The target was the peptidase C39-like domain-containing protein from Candidatus Yanofskybacteria.

Target sequence: MAEVKLVNQITDAGDESWSKHSCGICVIKMLMVFKNQKFQSIPIMTLLSQAFNAGGYIKNIGWKHQALVDLAASYGVPMNFQKEFFNTPEKKKEGIKMINNQLSILKSPVAVSVLKEFNLSDTAHLVIVEKIKKLGPFVLGYHIADPYPGKRGNRYVVSKKEFLAGWRGGMLWLE

Starting binder sequence: MDDDDGLDFEERVFRYIARIEEALRRGDPRRARALLERLMAEELGDHPEAEAELMRAIDTGSERAFARAWREVLRRQ

The predicted pose of the binder on its target:
């Protein structure tokens, strides 16, 4: 099974002043490399500078999802995004079905907008969901590849309940 | 230390199963039903057909019937 190749936003960014702000660029690189390994050699700051020069960064907010998708598209990696799955129970359920379909049927990781380390008191962050933790037919949780090397490290598992509580409803996925 | 450090998600599920089986061995199907409801709510999610099958096995009072039903449910992948 193909694995996501981790990008660590602190050690791999190559610029200390931008490393804290690079999570969106890191997840886009992880998805691009998953699609084609030739993108592995592109430095994070190269991708970041391209997205920044295109007006993709909003000071004190972060990276526009459209700008991240446009960046990947400029390398021939088409992607989609959707920002809100939390405004009704049906949309939340539909978003989970989309994530599960990408992971289990299409065998493709997805980027999701979450509270950092799934801490309900923290700020917005982007991570990769790389696979489902299952027991028979039951979804128990999700494996996370997180570019932020915090207390949980770069790889950890979140329960289904924890995911739903910390997921902000945004996702980006490969076409 | 942290509760999550001591148990994997599968381990939490299997501990619920063991507690259900123990309740059936003690002749306490009300406790077994309550434990199954908690297991579904806390870990396994909304699976009404699987829950109904497991509940029917609990209602027989037989630990063996429950264990068989659980293994059958797990085969549905």
């Amino acid at each position: 099974m193909a694995e996501v190749k981790l990008v660590n936003q602190i050690t791999d960014a190559g610029d200390e002043s931008w490393s804290k702000h690079s999570c969106g660029i890191c997840v886009i690189k992880m998805l691009m490399v998953f699609k084609n390994q030739k993108f592995q050699s592109i430095p994070i700051m190269t991708l970041l500078s391209q997205a920044f020069n295109a007006g993709g960064y909003i000071k004190n907010i972060g990276w526009k999802h459209q700008a991240l998708v446009d960046l990947a598209a400029s390398y021939g990696v088409p992607m989609n995004f959707q920002k809100e799955f939390f405004n009704t129970p049906e949309k939340k359920k539909e978003g989970i079905k989309m994530i599960n379909n990408q992971l289990s049927i299409l065998k493709s990781p997805v980027a999701v907008s979450v509270l950092k380390e799934f801490n309900l008191s923290d700020t917005a962050h982007l991570v990769i969901v790389e696979k489902i933790k299952k027991l028979g037919p039951f979804v128990l949780g999700y494996h996370i590849a997180d570019p932020y090397p915090g207390k949980r490290g770069n790889r950890y598992v979140v329960s289904k309940k924890e995911f739903l509580a910390g997921w902000r409803g945004g996702m980006l996925w490969l076409e | 230390m942290d509760d999550d450090d001591g148990l994997d998600f599968e381990e939490r599920v299997f501990r619920y199963i063991a507690r259900i089986e123990e309740a059936l061995r003690r002749g306490d199907p009300r406790r077994a039903r309550a434990l199954l409801e908690r297991l579904m709510a806390e870990e396994l999610g909304d699976h009404p057909e699987a829950e109904a099958e497991l509940m029917r096995a609990i209602d027989t009072g037989s630990e063996r019937a429950f264990a068989r039903a659980w293994r059958e449910v797990l085969r549905r992948q």

All structures and outcomes here were computed by comparing predicted interfaces, and none was measured.

The first round introduced F14R/E42R/H47D into the binder. F14 had rested against target L135 and H47 against target F138, while E42 had no consistent partner. If these substitutions were made, binding would probably be compromised. The variant could not be placed reliably, perhaps because charges had replaced rings beside hydrophobic target residues. The starting design remained the incumbent.

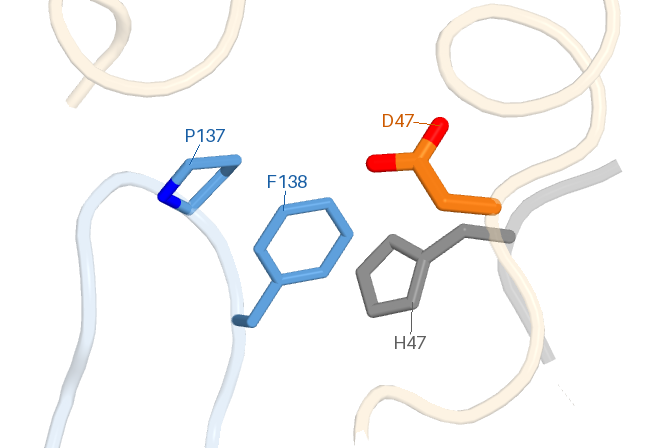
H47D near target P137 and F138, with the old side chain gray, the new one orange and target residues blue. These views use one predicted model apiece and draw its polar contacts as dashes; some don't hold up in repeat predictions, and the text doesn't count them.

Round 2 tried L44F/A50M/L74E. All three original residues had touched target F138, and L74 also met target L135. Given these changes, the model expected greatly diminished binding. No dependable complex emerged. Burying a carboxylate at position 74 could have been costly, though crowding by the larger side chains was also possible.

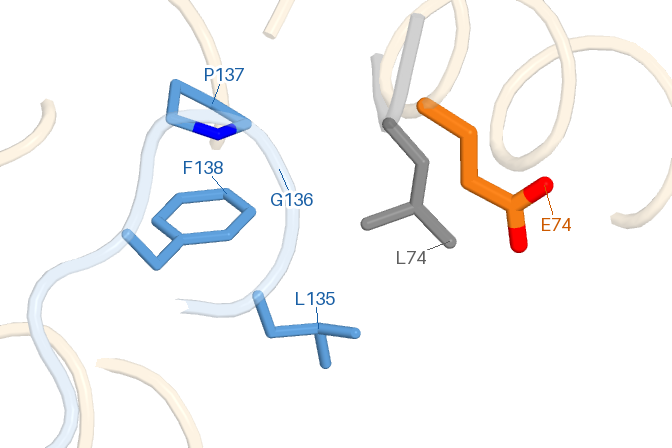
L74E, overlaid on the earlier pose, with target L135 and F138.

Round 3 combined L44I/A50F/Q77T. L44 and A50 had lain against target F138, and Q77 had grazed target G136. The combination probably impaired binding severely. Its placement was uncertain, and one possible reason was that the space occupied by alanine could not hold a phenyl ring.

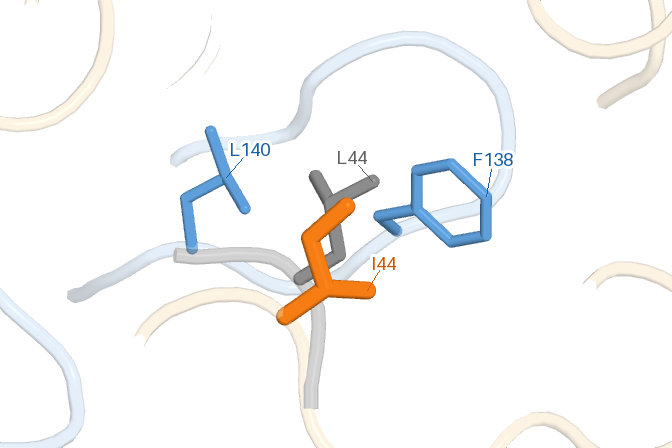
L44I beside target F138 and L140.

Round 4 made F9P/E10T/L74M. In the binder's first helix, F9 had covered target L140, V157, V158 and S159, and E10 had met target L135. L74, in the fourth helix, touched target L135 and F138. With these substitutions, binding would probably be improved, and the variant became the incumbent. P9 retained target L140 and V157, while T10 and M74 kept their predecessors' partners. Proline is often tolerated at the start of a helix, and threonine removed a charge beside a leucine, but the contacts did not explain the gain.

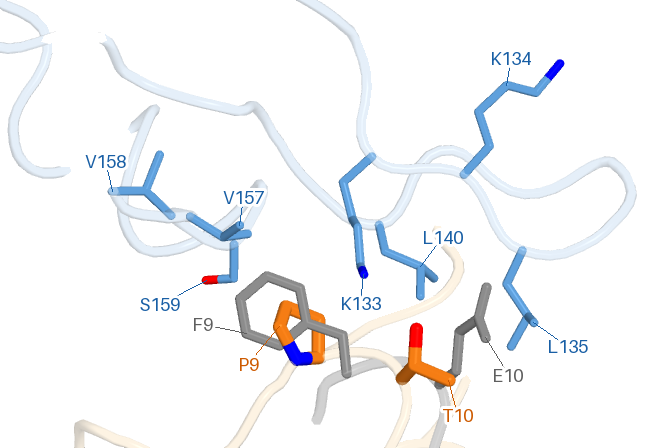
F9P/E10T with target L135, L140 and V157.

Round 5 tested E42M/E43Q/V73A. E42 now formed a salt bridge with target K161, E43 brushed target V139, L140 and K160, and V73 leaned on target F138. The model expected diminished binding. The salt bridge vanished and A73 only skimmed target G136 and P137. Binder Q43 and M40 reached target F138, binder A41 gained a backbone hydrogen bond to target K160, and binder L44 moved from target F138 to I96. These gains apparently did not repay the losses.

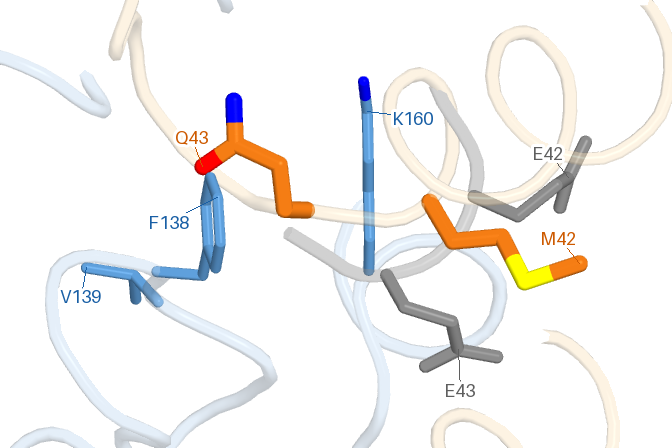
E43Q/E42M with target F138, V139 and K160, the old binder overlaid on the new pose.

Round 6 returned to the incumbent with E42Y/E43D/L44K, replacing the partner of target K161, a lightly engaged glutamate and a leucine against target F138. This probably impaired binding greatly. The model found no convincing arrangement, plausibly because a salt bridge was removed while a charge entered a hydrophobic contact.

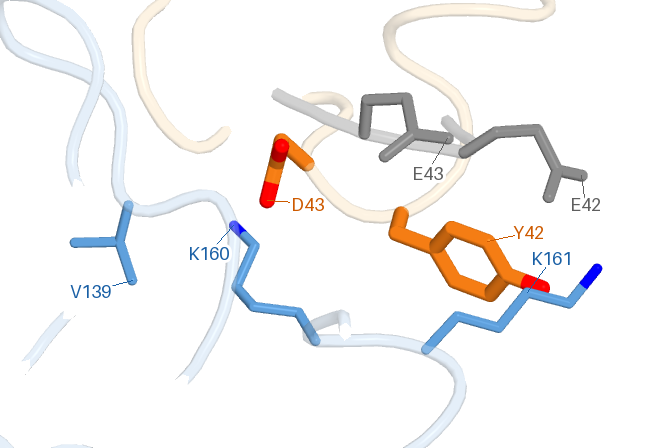
E42Y/E43D, overlaid on the earlier pose, near target V139, K160 and K161.

Round 7 introduced V13L/E42G/A50N. V13 had sat against target L135 and L140, E42 had paired with target K161, and A50 adjoined target F138. Were these changes made, binding would probably be badly compromised. No reliable pose was obtained. Glycine may have loosened the second helix, and leucine and asparagine may have fitted poorly where smaller residues had served.

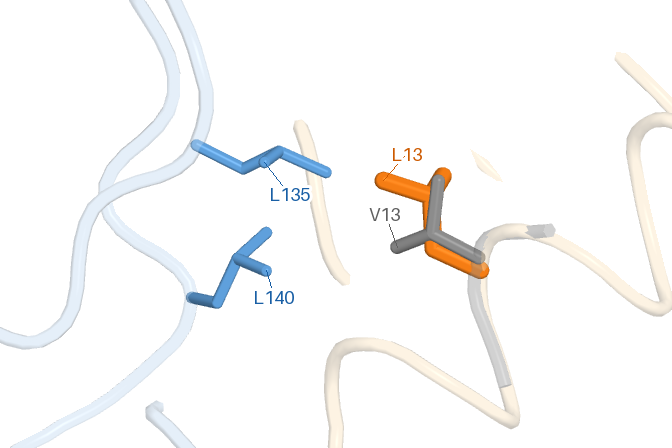
V13L beside target L135 and L140.

Round 8 tried L44F/H47F/R76K, all in binder loops. L44 and H47 had contacted target F138, and R76 target P137. Given this set, the model expected much weaker binding. The complex was too uncertain to interpret, although two phenyl rings introduced so close together might have competed for room.

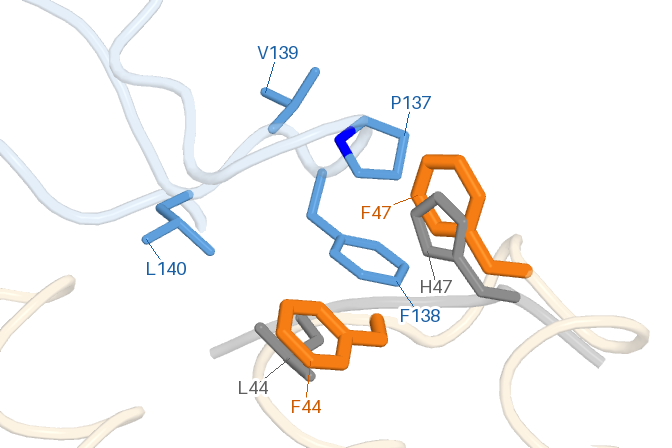
L44F/H47F among target P137, F138, V139 and L140.

Round 9 made F14I/E43D/M74V. F14 had touched target L135, E43 had skirted target V139, L140 and K160, and M74 had spanned target L135 and F138. These substitutions probably impaired binding. I14 scarcely reached target L135, V74 lost target F138, and D43 stayed peripheral. Binder T10 also lost target L135, though binder W70 picked it up and binder H47 gained target P137. The shorter side chains seemed to cover the hydrophobic patch less well.

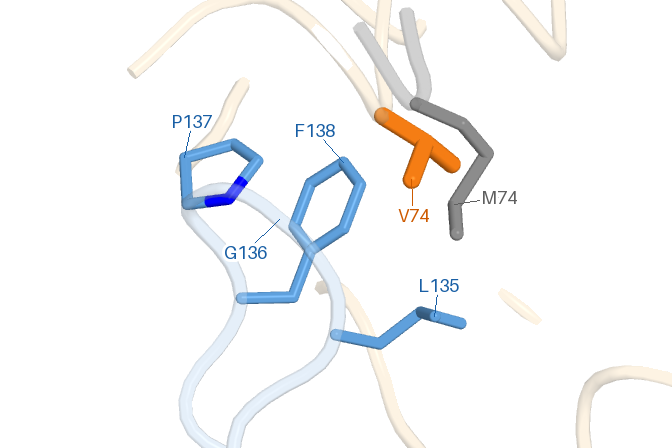
M74V with target L135 and F138.

Round 10 tested R12A/V13Y/V73Q. R12 had grazed target S159, V13 had met target L135 and L140, and V73 target F138. With these changes, binding would probably be greatly compromised. A12 had no regular partner, Y13 added target F138, and Q73 lay against target P137. Binder M40 and E43 also reached target F138, and binder E42 gained a backbone hydrogen bond to target K160. However, the salt bridges to target K133 and K161 disappeared, as did binder P9's contact with target V157. The bulky tyrosine may have pushed the binder out of register.

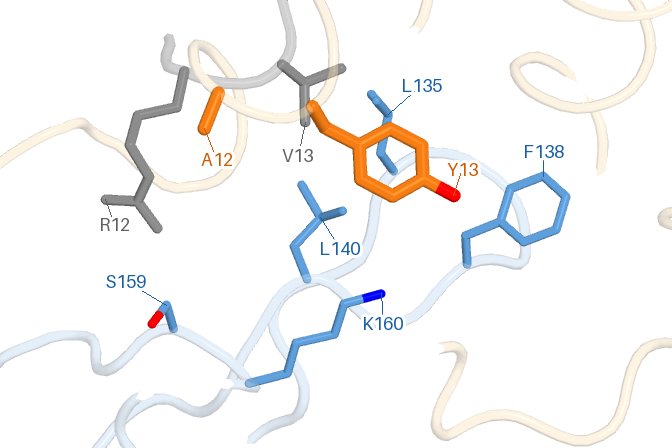
V13Y/R12A with target L135, F138, L140 and S159.

Round 11 combined E42D/L44Q/R76Q, at positions facing target K161, F138 and P137, respectively. The model expected sharply diminished binding. D42 still touched target K161 but without a salt bridge, Q44 merely brushed target K93, and Q76 had no lasting contact. New contacts from binder M40 to target F138 and binder H47 to target P137 evidently fell short. Aspartate was perhaps too short, and glutamine too polar to replace leucine.

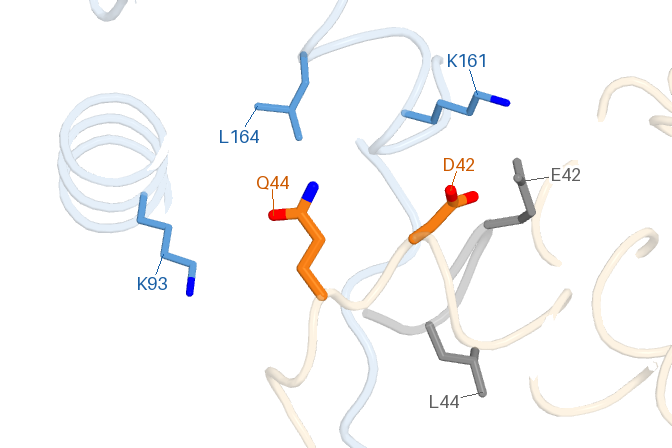
L44Q/E42D with target K93, K161 and L164, the old binder overlaid on the new pose.

Round 12 introduced P9D/L44G/H47D. P9 had rested on target L140 and V157, and L44 and H47 on target F138. This set probably impaired binding severely. The binder found no settled position, consistent with losing nonpolar contact in two regions and introducing a carboxylate at each.

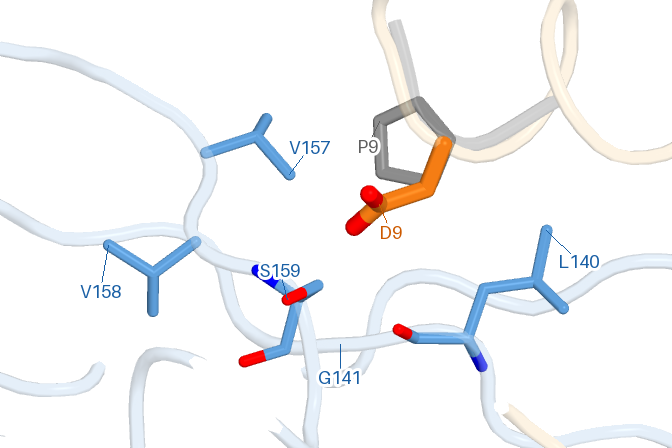
P9D, overlaid on the earlier pose, near target L140 and V157.

Round 13 tried F14Y/E43I/L44F. F14 had contacted target L135, E43 had only skimmed target V139, L140 and K160, and L44 had touched target F138. If these substitutions were made, binding would probably be greatly improved, and the variant became the incumbent.

Binder F44 settled into a pocket formed by target I96, V139, L140, G141, Y142, K160, F163 and L164, and its backbone hydrogen-bonded to that of target V139. Binder I43 and M40 covered target F138, binder I43 and A41 made backbone hydrogen bonds to target K160, and Y14 kept target L135. The salt bridge to target K161 was lost. Since L44F had also appeared in the unfavorable rounds 2 and 8, its value seemed to depend on context. Isoleucine may have taken over at target F138 and freed the ring to enter the pocket, but no variant isolated that effect.

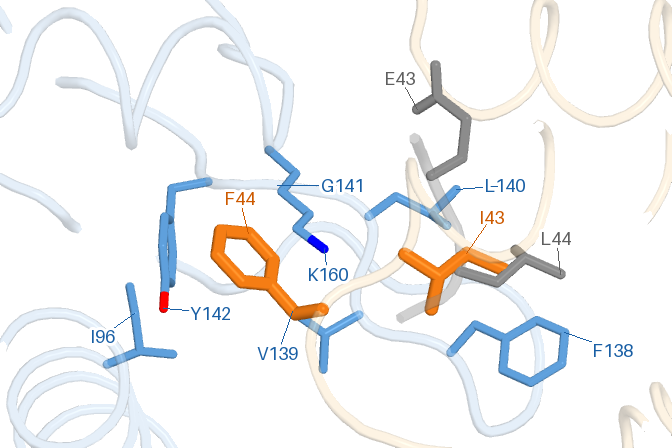
L44F/E43I with target I96, F138, V139, Y142 and K160, the old binder overlaid on the new pose.

Round 14 made T10W/M40Y/A41D in the new incumbent. T10 had met target L135, M40 target F138, and A41 had made a backbone hydrogen bond to target K160. Given these changes, the model expected far weaker binding. It could not position the variant with confidence. Larger side chains may have crowded the fit, and aspartate may have destabilized the second helix.

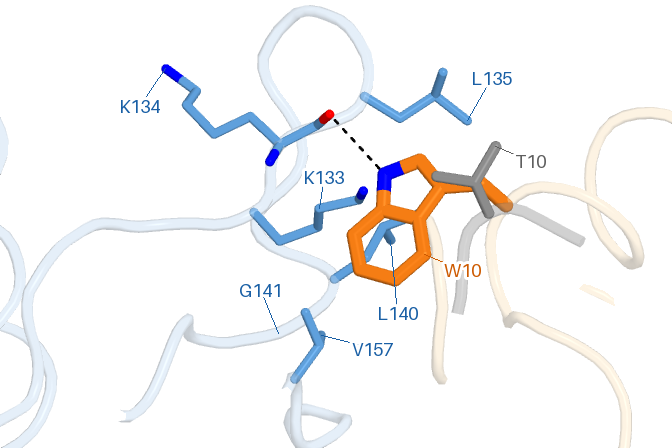
T10W near target K133, L135 and L140.

Round 15 tested D8N/F44T/V73P. D8 had formed a salt bridge with target K133, F44 had filled the pocket, and V73 had touched target P137 and F138. The combination probably impaired binding greatly. No trustworthy pose remained. Losing the charge pair, underfilling the pocket and putting proline into the fourth helix were all plausible causes.

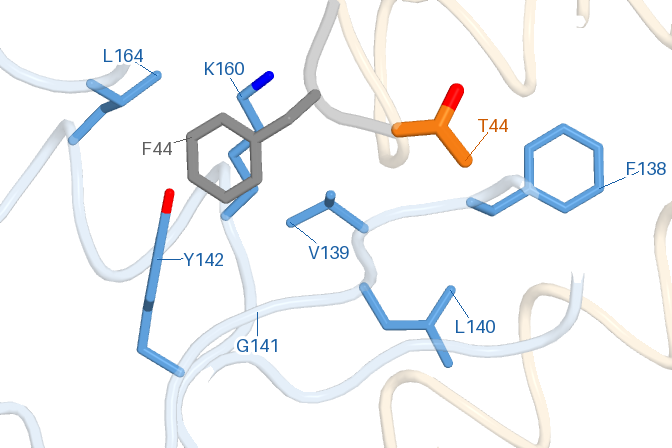
F44T with target V139, Y142, K160 and L164.

Round 16 introduced V13M/A41Q/E42K. V13 had adjoined target L135 and L140, A41 had hydrogen-bonded to target K160, and E42 now only grazed target L140 and K160. With these substitutions, binding would probably be severely compromised. The binder's placement was unresolved. Position 13 again may have lacked room, and the new lysine may have been repelled by target K160 and K161.

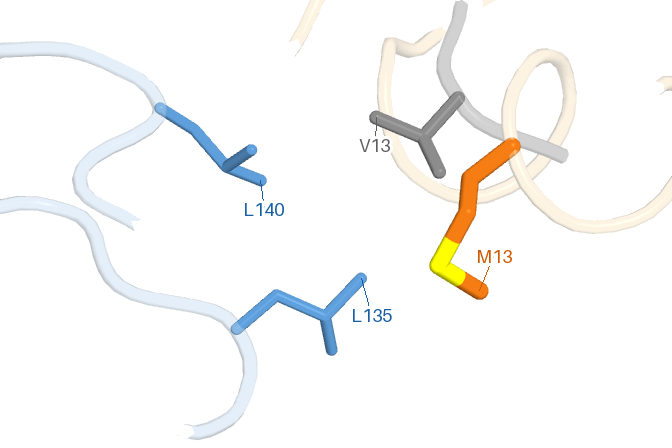
V13M beside target L135 and L140.

Round 17 combined T10I/F44M/Q77N. T10 had touched target L135, F44 had occupied the pocket, and Q77 had brushed target K134 and P137. The model expected diminished binding. I10 added target K133, and N77 kept the same faint contacts. M44 preserved the backbone hydrogen bond and still met target I96, V139, Y142 and K160, but lost L140, G141, F163 and L164. A flexible methionine likely filled the pocket less completely than a ring.

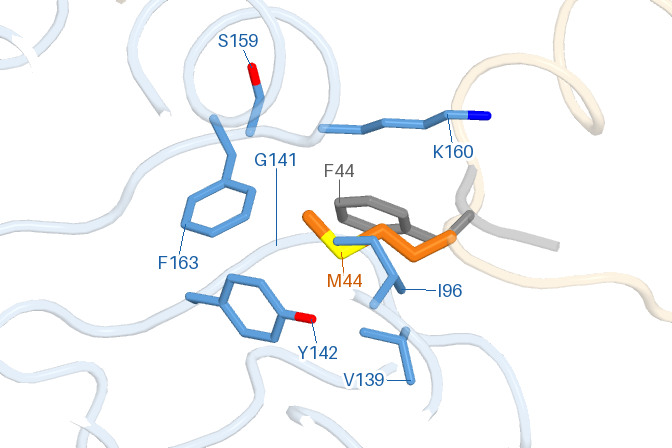
F44M with target I96, V139, Y142, K160 and F163.

Round 18 tried D8I/H47S/A50K. D8 had paired with target K133, while H47 and A50 bordered target F138. These substitutions probably impaired binding greatly. The model offered no credible complex. Isoleucine could not form the salt bridge, and serine and lysine presumably made a poorer seat for the target's ring.

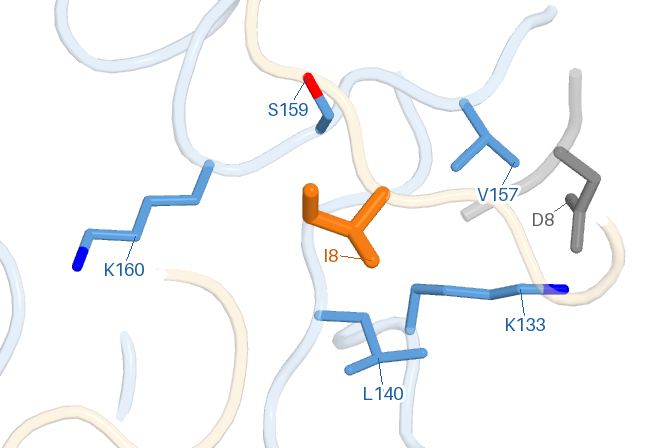
D8I, overlaid on the earlier pose, near target K133, L140 and V157.

The best design was the round 13 incumbent, carrying F9P/E10T/F14Y/E43I/L44F/L74M. It had a confidently modelled interface and was predicted to bind far better than the starting design.

Final binder sequence: MDDDDGLDPTERVYRYIARIEEALRRGDPRRARALLERLMAEIFGDHPEAEAELMRAIDTGSERAFARAWREVMRRQ

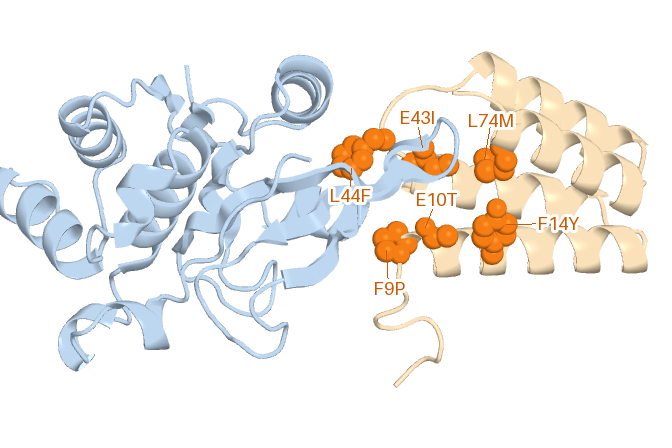
The final complex, with the target pale blue, the binder pale orange and side chains that differ from the start as orange spheres.

Against this target, the predictions favored a largely hydrophobic interface anchored by phenylalanine at binder position 44, with its ring in the pocket lined by target I96, Y142, F163 and L164 and its backbone paired with target V139. They favored enclosing target F138 with binder M40, I43, H47, a small A50, W70, V73 and a long, nonpolar M74. Around target L135 and L140, they favored compact residues at binder positions 9, 10 and 13 and an aromatic ring at 14. The favored polar contacts were binder D8's salt bridge to target K133 and backbone hydrogen bonds from binder positions 41 and 43 to target K160, whereas the salt bridge to target K161 appeared dispensable. Although substitutions were always tested in groups, the predictions argued against new charges beside target L135 and F138, extra bulk at binder positions 13 and 50, and small or polar residues at binder position 44.